User: What is the target?

Expert: It is an ABM domain-containing protein. The site is mainly helical and rich in charged residues, with an adjoining loop and strand.

User: Here is the target sequence: MTDEHPQIVTIFRSRLRPDAEANGYSAMADRMEERARTMPGFREIKTYTAADGERVSIVVFDNRTDHDRWRADPEHRRAQQLGRTDFYSEYSVTVCEQVRHHGFRHVPEPVSAPAPVNDGPDTARDEA

And here is the starting antibody Fv: VH: QVQLQQSRAELARPGASVKMSCKASGYTSANGMMQWVKQRPGQALEWIGYIFLRDGKIKNNQKFKDKATLTADKSSSTAYMQLSSLTSDDSAVYYCARYEGDEGYWGQGTTLTVSS VL: DIVLTQSPAILSVTPGDSVSLSCRASQSVSFFLHWYQQRSHESPRLLITYTDLLQSGIPSRFSGNGSGTDFTLNINSVETEDFGMYFCQQIYSNNKTFGGGTKLEIK

Predicted structure:
């Protein structure tokens, strides 16, 4: 048994109602992201939109205690209530313990400036 | 308890630039949001913008988009604001405020005087 | 930009009175409204966030209520230390505007 405190990854899948934007969805989503970013243990949030319109938000907290604090946050709960009435046609929430994490980032080599394009002898003759 | 220490008062000439700092001390985390607010004498507060210490994400009042540049150093829990192309209208007290969860803290203010 | 109109501009009271300060928004800000106190020659002090969440260290005689466009800061039994300026701020929009303030002064 390990003494590790695994990070908590929340996957929020949703589809918006046709009137969600008119009901203030973008403003509410922005305000809740701003608030989440100030919470203890917050690590990251990223939102994706699929070609068919489904949205996925991935939120990471350092540990279960900090995740539970965010889940129970009164202002976050107020926003969730509005989500059910004003913003979402459907959603699901999956909360996972992170078992493993690995990343990769390509660091490209500096690229030399391209050589000037010569279109033939006429260009060469004009150099003087 | 979190405390915010702002840099000392500045005296500047029109057209110059100044850079102010706001350092958080006490028990703090990397997740702070640092906001900047302007107050001219006898006037209301005017929101300039914010920066998140963790990743440098900013938003600002469009009025200040070309006036104020916000930066941060999360390793020292310090936020910076540079004001450029100063005019007499920039003379004010500038406050920083840190928000972290439900807690909000304000610095003591930095007075900027722009005079010819 | 969302305009916040605070009223009254000046409120003169005797210690022990109970008062209500108004903040009206030009459009809905949902529950995204904060209240600040600024005593003479001091920095602003956060009193209430998100309409009604009282900040740590703020006396329970302060409370907030409202939603949408109409918000109220209540002070039950004003004390001498409460005199000064009170500002509301909406954080609903990207430009997080302040109201013009209400001066609470001794009668």

Expert: Numbering runs sequentially along each chain, not by an antibody scheme. The structures and binding effects, however plausible, are all computed rather than measured.

User: Would heavy-chain Tyr99Arg with light-chain Ser30Ile be a gain or a loss for binding?

Expert: A predicted gain, so this design becomes the incumbent. The contacts don't explain it. Heavy-chain Tyr99 grazes target Thr38, whereas arginine sits near the like-charged target Arg35. Light-chain Ile30, like the serine, only brushes target Met28 and Leu82. Neither mutation can be credited alone.

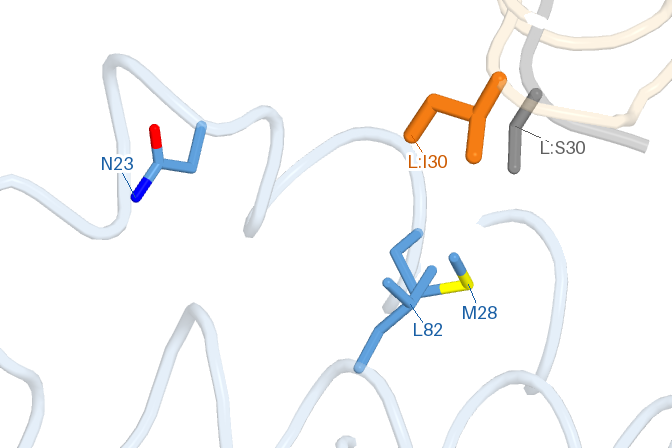
Light-chain Ser30Ile near target Asn23, Met28 and Leu82, with the old side chain gray, the new one orange and target residues blue. Here and below, any dashes link polar atoms that lie close in one sampled model; the description keeps to bonds found in a majority of the models.

User: Does heavy-chain Glu100Tyr give the target a stronger partner than the incumbent?

Expert: Yes, a stronger predicted partner, and it is carried forward. The glutamate in CDR-H3 hardly reaches target Thr38, while tyrosine rests against target Pro40. Aromatic rings pair well with proline, which probably explains the gain. The backbone of heavy-chain Gly101 also trades a hydrogen bond to target Thr38 for one to Arg35.

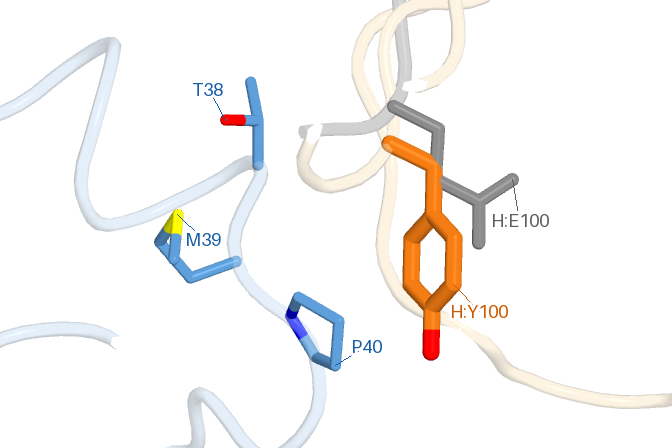
Heavy-chain Glu100Tyr beside target Thr38, Met39 and Pro40.

User: How would heavy-chain Tyr100Gln change engagement with the target?

Expert: It greatly weakens predicted engagement, so tyrosine stays. Glutamine leaves target Pro40 and only skims Thr38. A flexible polar side chain apparently cannot replace the ring, despite some new light-chain packing elsewhere.

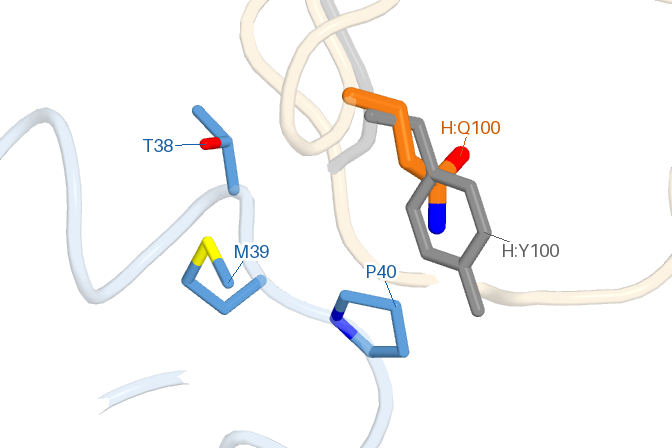
Heavy-chain Tyr100Gln beside target Thr38, Met39 and Pro40.

User: Does heavy-chain Arg54Lys with light-chain Leu53Ile improve or worsen binding?

Expert: Neither; the prediction looks neutral, and the incumbent stands. Heavy-chain Arg54 hydrogen-bonds to the backbone of target Phe42 but lies near the positive Arg43; lysine simply leans on Arg43. Light-chain Leu53 lies against target Pro74 and Glu75, while isoleucine makes only glancing contact.

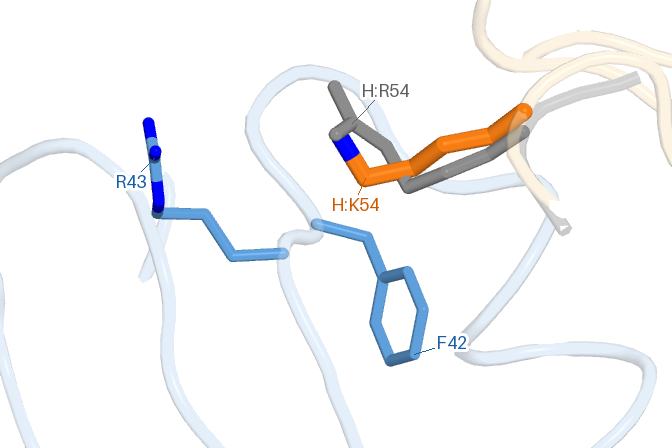
Heavy-chain Arg54Lys beside target Phe42 and Arg43.

User: Would heavy-chain Asp55Asn with light-chain Leu53Tyr be a gain or a loss?

Expert: A predicted loss, and both are dropped. Heavy-chain Asp55 in CDR-H2 forms a salt bridge with target Arg37, which uncharged asparagine cannot keep. Light-chain Tyr53 retains target Pro74 but lets go of Glu75. The broken bridge is a plausible cause, though the mutations aren't separated.

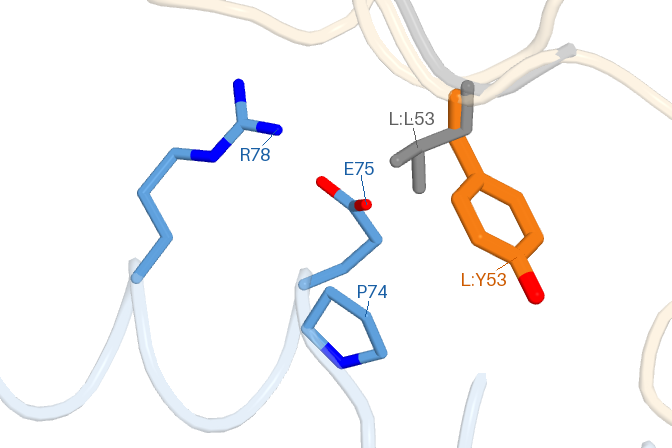
Light-chain Leu53Tyr near target Pro74, Glu75 and Arg78.

User: Does light-chain Leu53Ile alone make a stronger partner?

Expert: No, a computationally equivalent one, so leucine stays. Isoleucine gives up the packing on target Pro74 and Glu75 and just brushes Glu75 and Arg78. That CDR-L2 packing seems to contribute little, or is offset by heavy-chain Lys57 settling against target Arg37.

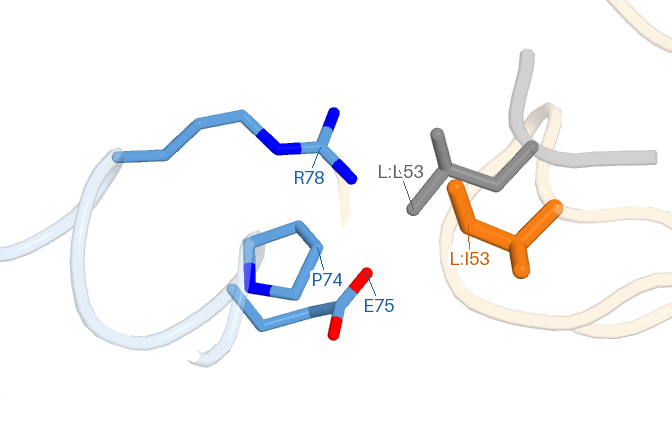
Light-chain Leu53Ile near target Pro74, Glu75 and Arg78.

User: How would light-chain Phe31Val change engagement?

Expert: Predicted engagement is about unchanged, and the incumbent remains. The CDR-L1 phenylalanine covers target Met28, Glu75 and Arg78; the smaller valine scarcely reaches Arg78 and Leu82. Meanwhile heavy-chain Arg99 gains a salt bridge with target Glu75, and heavy-chain Asp102 loses one with target Arg35. These shifts may balance out.

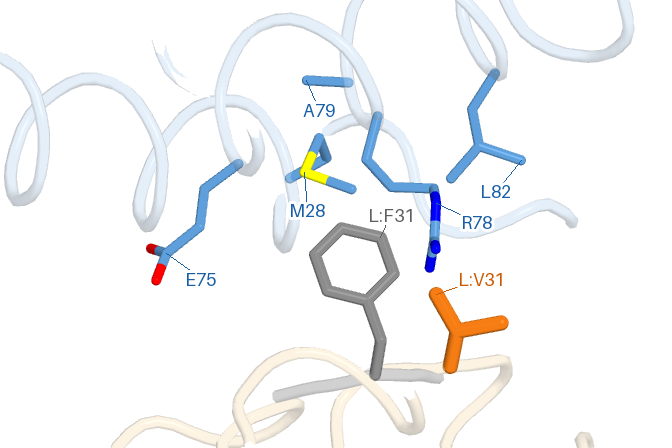
Light-chain Phe31Val near target Met28, Glu75, Arg78 and Leu82.

User: Do light-chain Tyr50Lys and Tyr92His together improve or worsen binding?

Expert: They worsen predicted binding and are discarded. Lysine keeps the tyrosine's packing on target Glu75 and adds a salt bridge, but the backbone hydrogen bond to target Arg78 disappears. Histidine keeps the backbone bond to target Arg31 but loses the packing on Ala27. Either ring could matter, and the new charge pair evidently doesn't compensate.

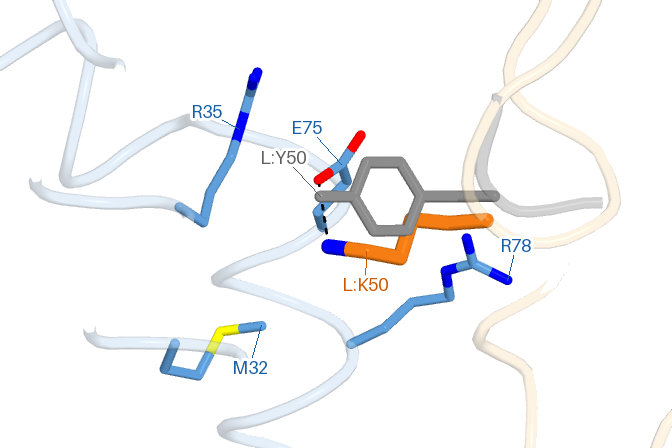
Light-chain Tyr50Lys among target Met32, Arg35, Glu75 and Arg78.

User: Would heavy-chain Gly32Ser with Tyr100Arg be a gain or a loss?

Expert: A loss in the predictions, so the incumbent holds. Serine loses the glycine's faint contact with target Arg37. Arginine, like glutamine earlier, abandons target Pro40 and only grazes Thr38, which makes it the likelier cause.

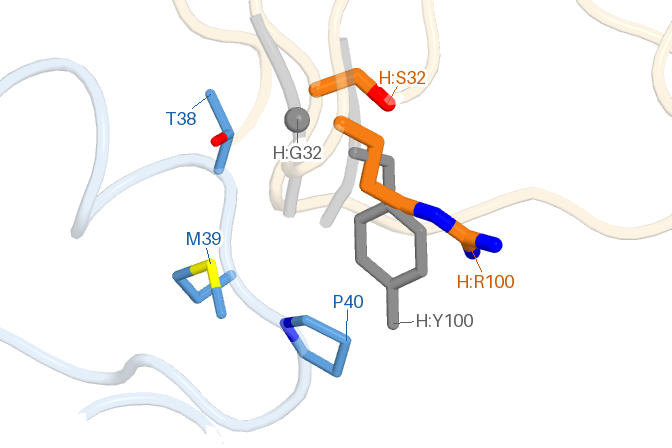
Heavy-chain Tyr100Arg and Gly32Ser, with target Thr38, Met39 and Pro40.

User: Does heavy-chain Gly32Ser with light-chain Phe31Arg give a stronger partner?

Expert: No, an equivalent one as modelled, and neither is kept. Serine again has no stable target contact. Arginine loses the phenylalanine's contacts with target Met28 and Glu75 but lies against Arg78 despite their like charges. Light-chain position 31 looks tolerant, and serine now seems less likely to explain the previous loss.

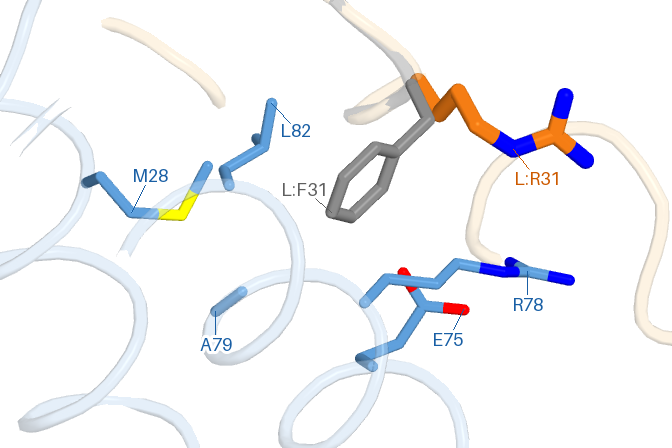
Light-chain Phe31Arg near target Met28, Glu75, Arg78 and Leu82.

User: How would heavy-chain Tyr100Phe with light-chain Tyr92Phe change engagement?

Expert: It leaves computed engagement about the same, so both tyrosines stay. Heavy-chain Phe100 still sits on target Pro40. Light-chain Phe92 retains the packing on target Ala27 and the backbone bond to Arg31. Both hydroxyls appear dispensable when the rings remain.

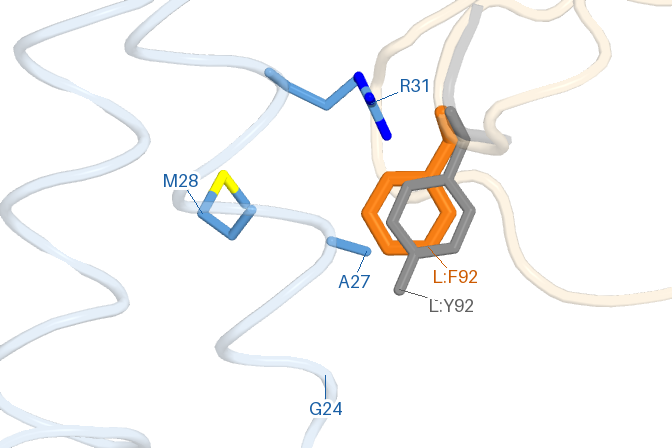
Light-chain Tyr92Phe beside target Gly24, Ala27, Met28 and Arg31.

User: Does heavy-chain Arg54Lys with light-chain Phe31Val, Phe32Leu and Asn94Asp improve or worsen binding?

Expert: It improves predicted binding, and all four enter the incumbent. In CDR-L3, Asp94 turns the asparagine's hydrogen bond with target Arg31 into a salt bridge, despite the nearby target Asp30 and Glu34. Light-chain Leu32 keeps target Met28 and Arg31, exchanging Met32 for Ala27. Light-chain Val31 retains only target Arg78, and heavy-chain Arg99 again pairs with target Glu75. Heavy-chain Lys54 bonds to the backbone of target Arg43 as well as Phe42.

Since Val31 and Lys54 appeared in neutral designs, light-chain Leu32 and Asp94 are plausible contributors, but neither is isolated.

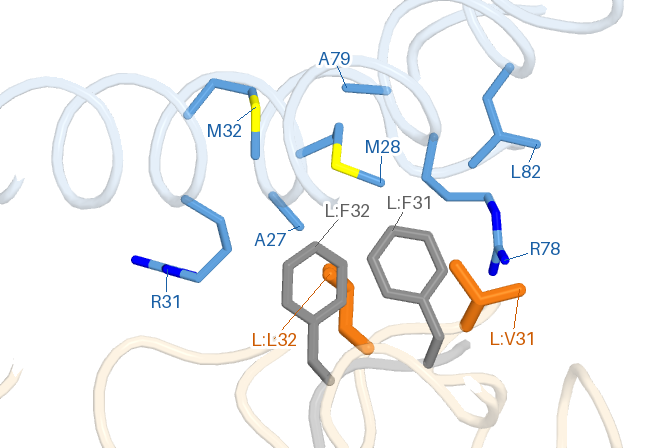
Light-chain Phe32Leu and Phe31Val near target Ala27, Met28, Arg31, Met32 and Arg78.

User: Would heavy-chain Asn31Asp, Phe52Gly and Tyr100Met with light-chain Leu53Val be a gain or a loss?

Expert: A large predicted loss, and none is kept. The design has no reliable modelled placement, so only the old contacts can be read. Heavy-chain Asn31 bonds to the backbone of target Met39 and Phe42, heavy-chain Phe52 covers target Glu34 and Arg37, and heavy-chain Tyr100 covers target Pro40. Light-chain Leu53 meets target Pro74 and Glu75. Removing two rings while charging a hydrogen-bond donor's position may disturb too much at once.

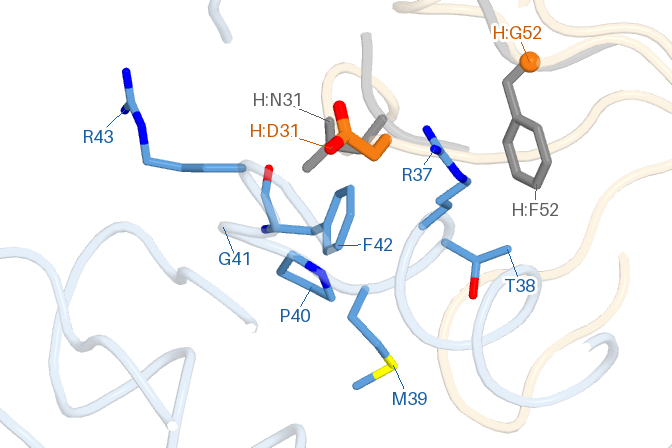
Heavy-chain Asn31Asp and Phe52Gly, laid onto the earlier design's pose, with target Arg37 through Arg43.

User: Do heavy-chain Lys54Tyr and Gly101Phe give a stronger partner?

Expert: No, the prediction is for an equivalent one, and the incumbent stays. Tyr54 loses the lysine's bonds to the target backbone. Phe101 keeps the backbone bond to target Arg35, loses the one to Thr38, and spreads over target Met39, Pro40 and Arg69. Heavy-chain Tyr100 comes off Pro40, so one ring seems to substitute for the other.

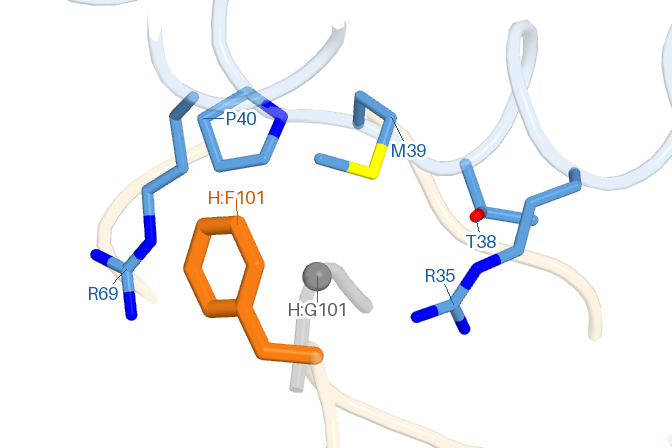
Heavy-chain Gly101Phe among target Arg35, Met39, Pro40 and Arg69.

User: How would heavy-chain Lys54Arg, Arg99Tyr and Tyr100Glu with light-chain Val31Phe change engagement?

Expert: They weaken predicted engagement and are dropped. All restore starting residues. Heavy-chain Tyr99 loses the salt bridge to target Glu75, and heavy-chain Glu100 leaves target Pro40. Heavy-chain Arg54 gives up its position's backbone bonds and presses on target Arg43, while light-chain Phe31 adds packing on target Met28 and Leu82. Uncovering Pro40 fits the earlier losses, though it may not be the whole cause.

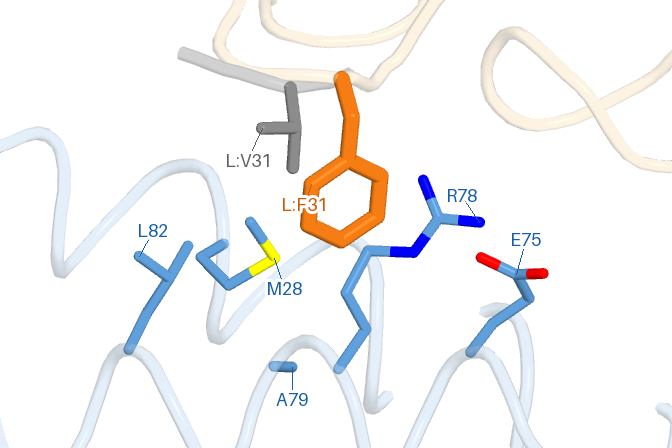
Light-chain Val31Phe near target Met28, Glu75, Arg78 and Leu82.

User: Which design is best overall?

Expert: The incumbent, carrying heavy-chain Arg54Lys, Tyr99Arg and Glu100Tyr with light-chain Ser30Ile, Phe31Val, Phe32Leu and Asn94Asp. It is predicted to bind far better than the start, with a confidently modelled interface.

Its sequence is: VH: QVQLQQSRAELARPGASVKMSCKASGYTSANGMMQWVKQRPGQALEWIGYIFLKDGKIKNNQKFKDKATLTADKSSSTAYMQLSSLTSDDSAVYYCARRYGDEGYWGQGTTLTVSS VL: DIVLTQSPAILSVTPGDSVSLSCRASQSVIVLLHWYQQRSHESPRLLITYTDLLQSGIPSRFSGNGSGTDFTLNINSVETEDFGMYFCQQIYSDNKTFGGGTKLEIK

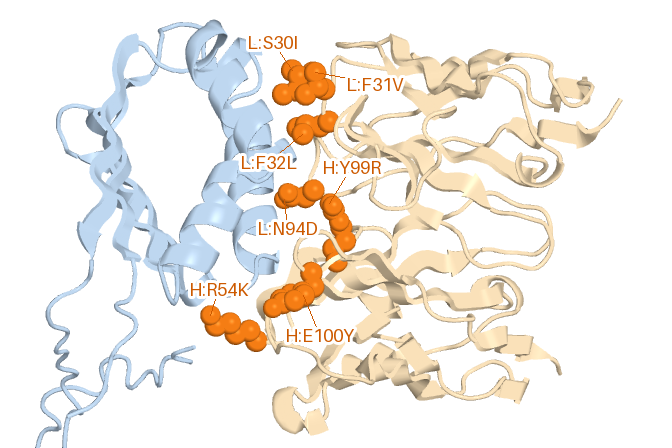
The whole final complex, with the target pale blue, the binder pale orange and side chains that differ from the start as orange spheres.

User: What does this target want from a binder?

Expert: Most clearly, the predictions favor an aromatic ring on target Pro40, supplied by tyrosine or phenylalanine at heavy-chain position 100.

With less certainty, because these positions changed in groups, they favor complementary charges: heavy-chain Asp55 at target Arg37, light-chain Asp94 at target Arg31, and heavy-chain Arg99 at target Glu75. The same caution applies to heavy-chain Asn31 bonding to the target backbone, rings at heavy-chain 52 and light-chain 50 and 92, and nonpolar light-chain residues at 30 and 32 against target Met28.

Light-chain 31 and heavy-chain 54 appear flexible, and light-chain 53 accepts leucine or isoleucine. The predictions argue against polar or charged replacements for the ring at heavy-chain 100, and against stripping several packing contacts at once.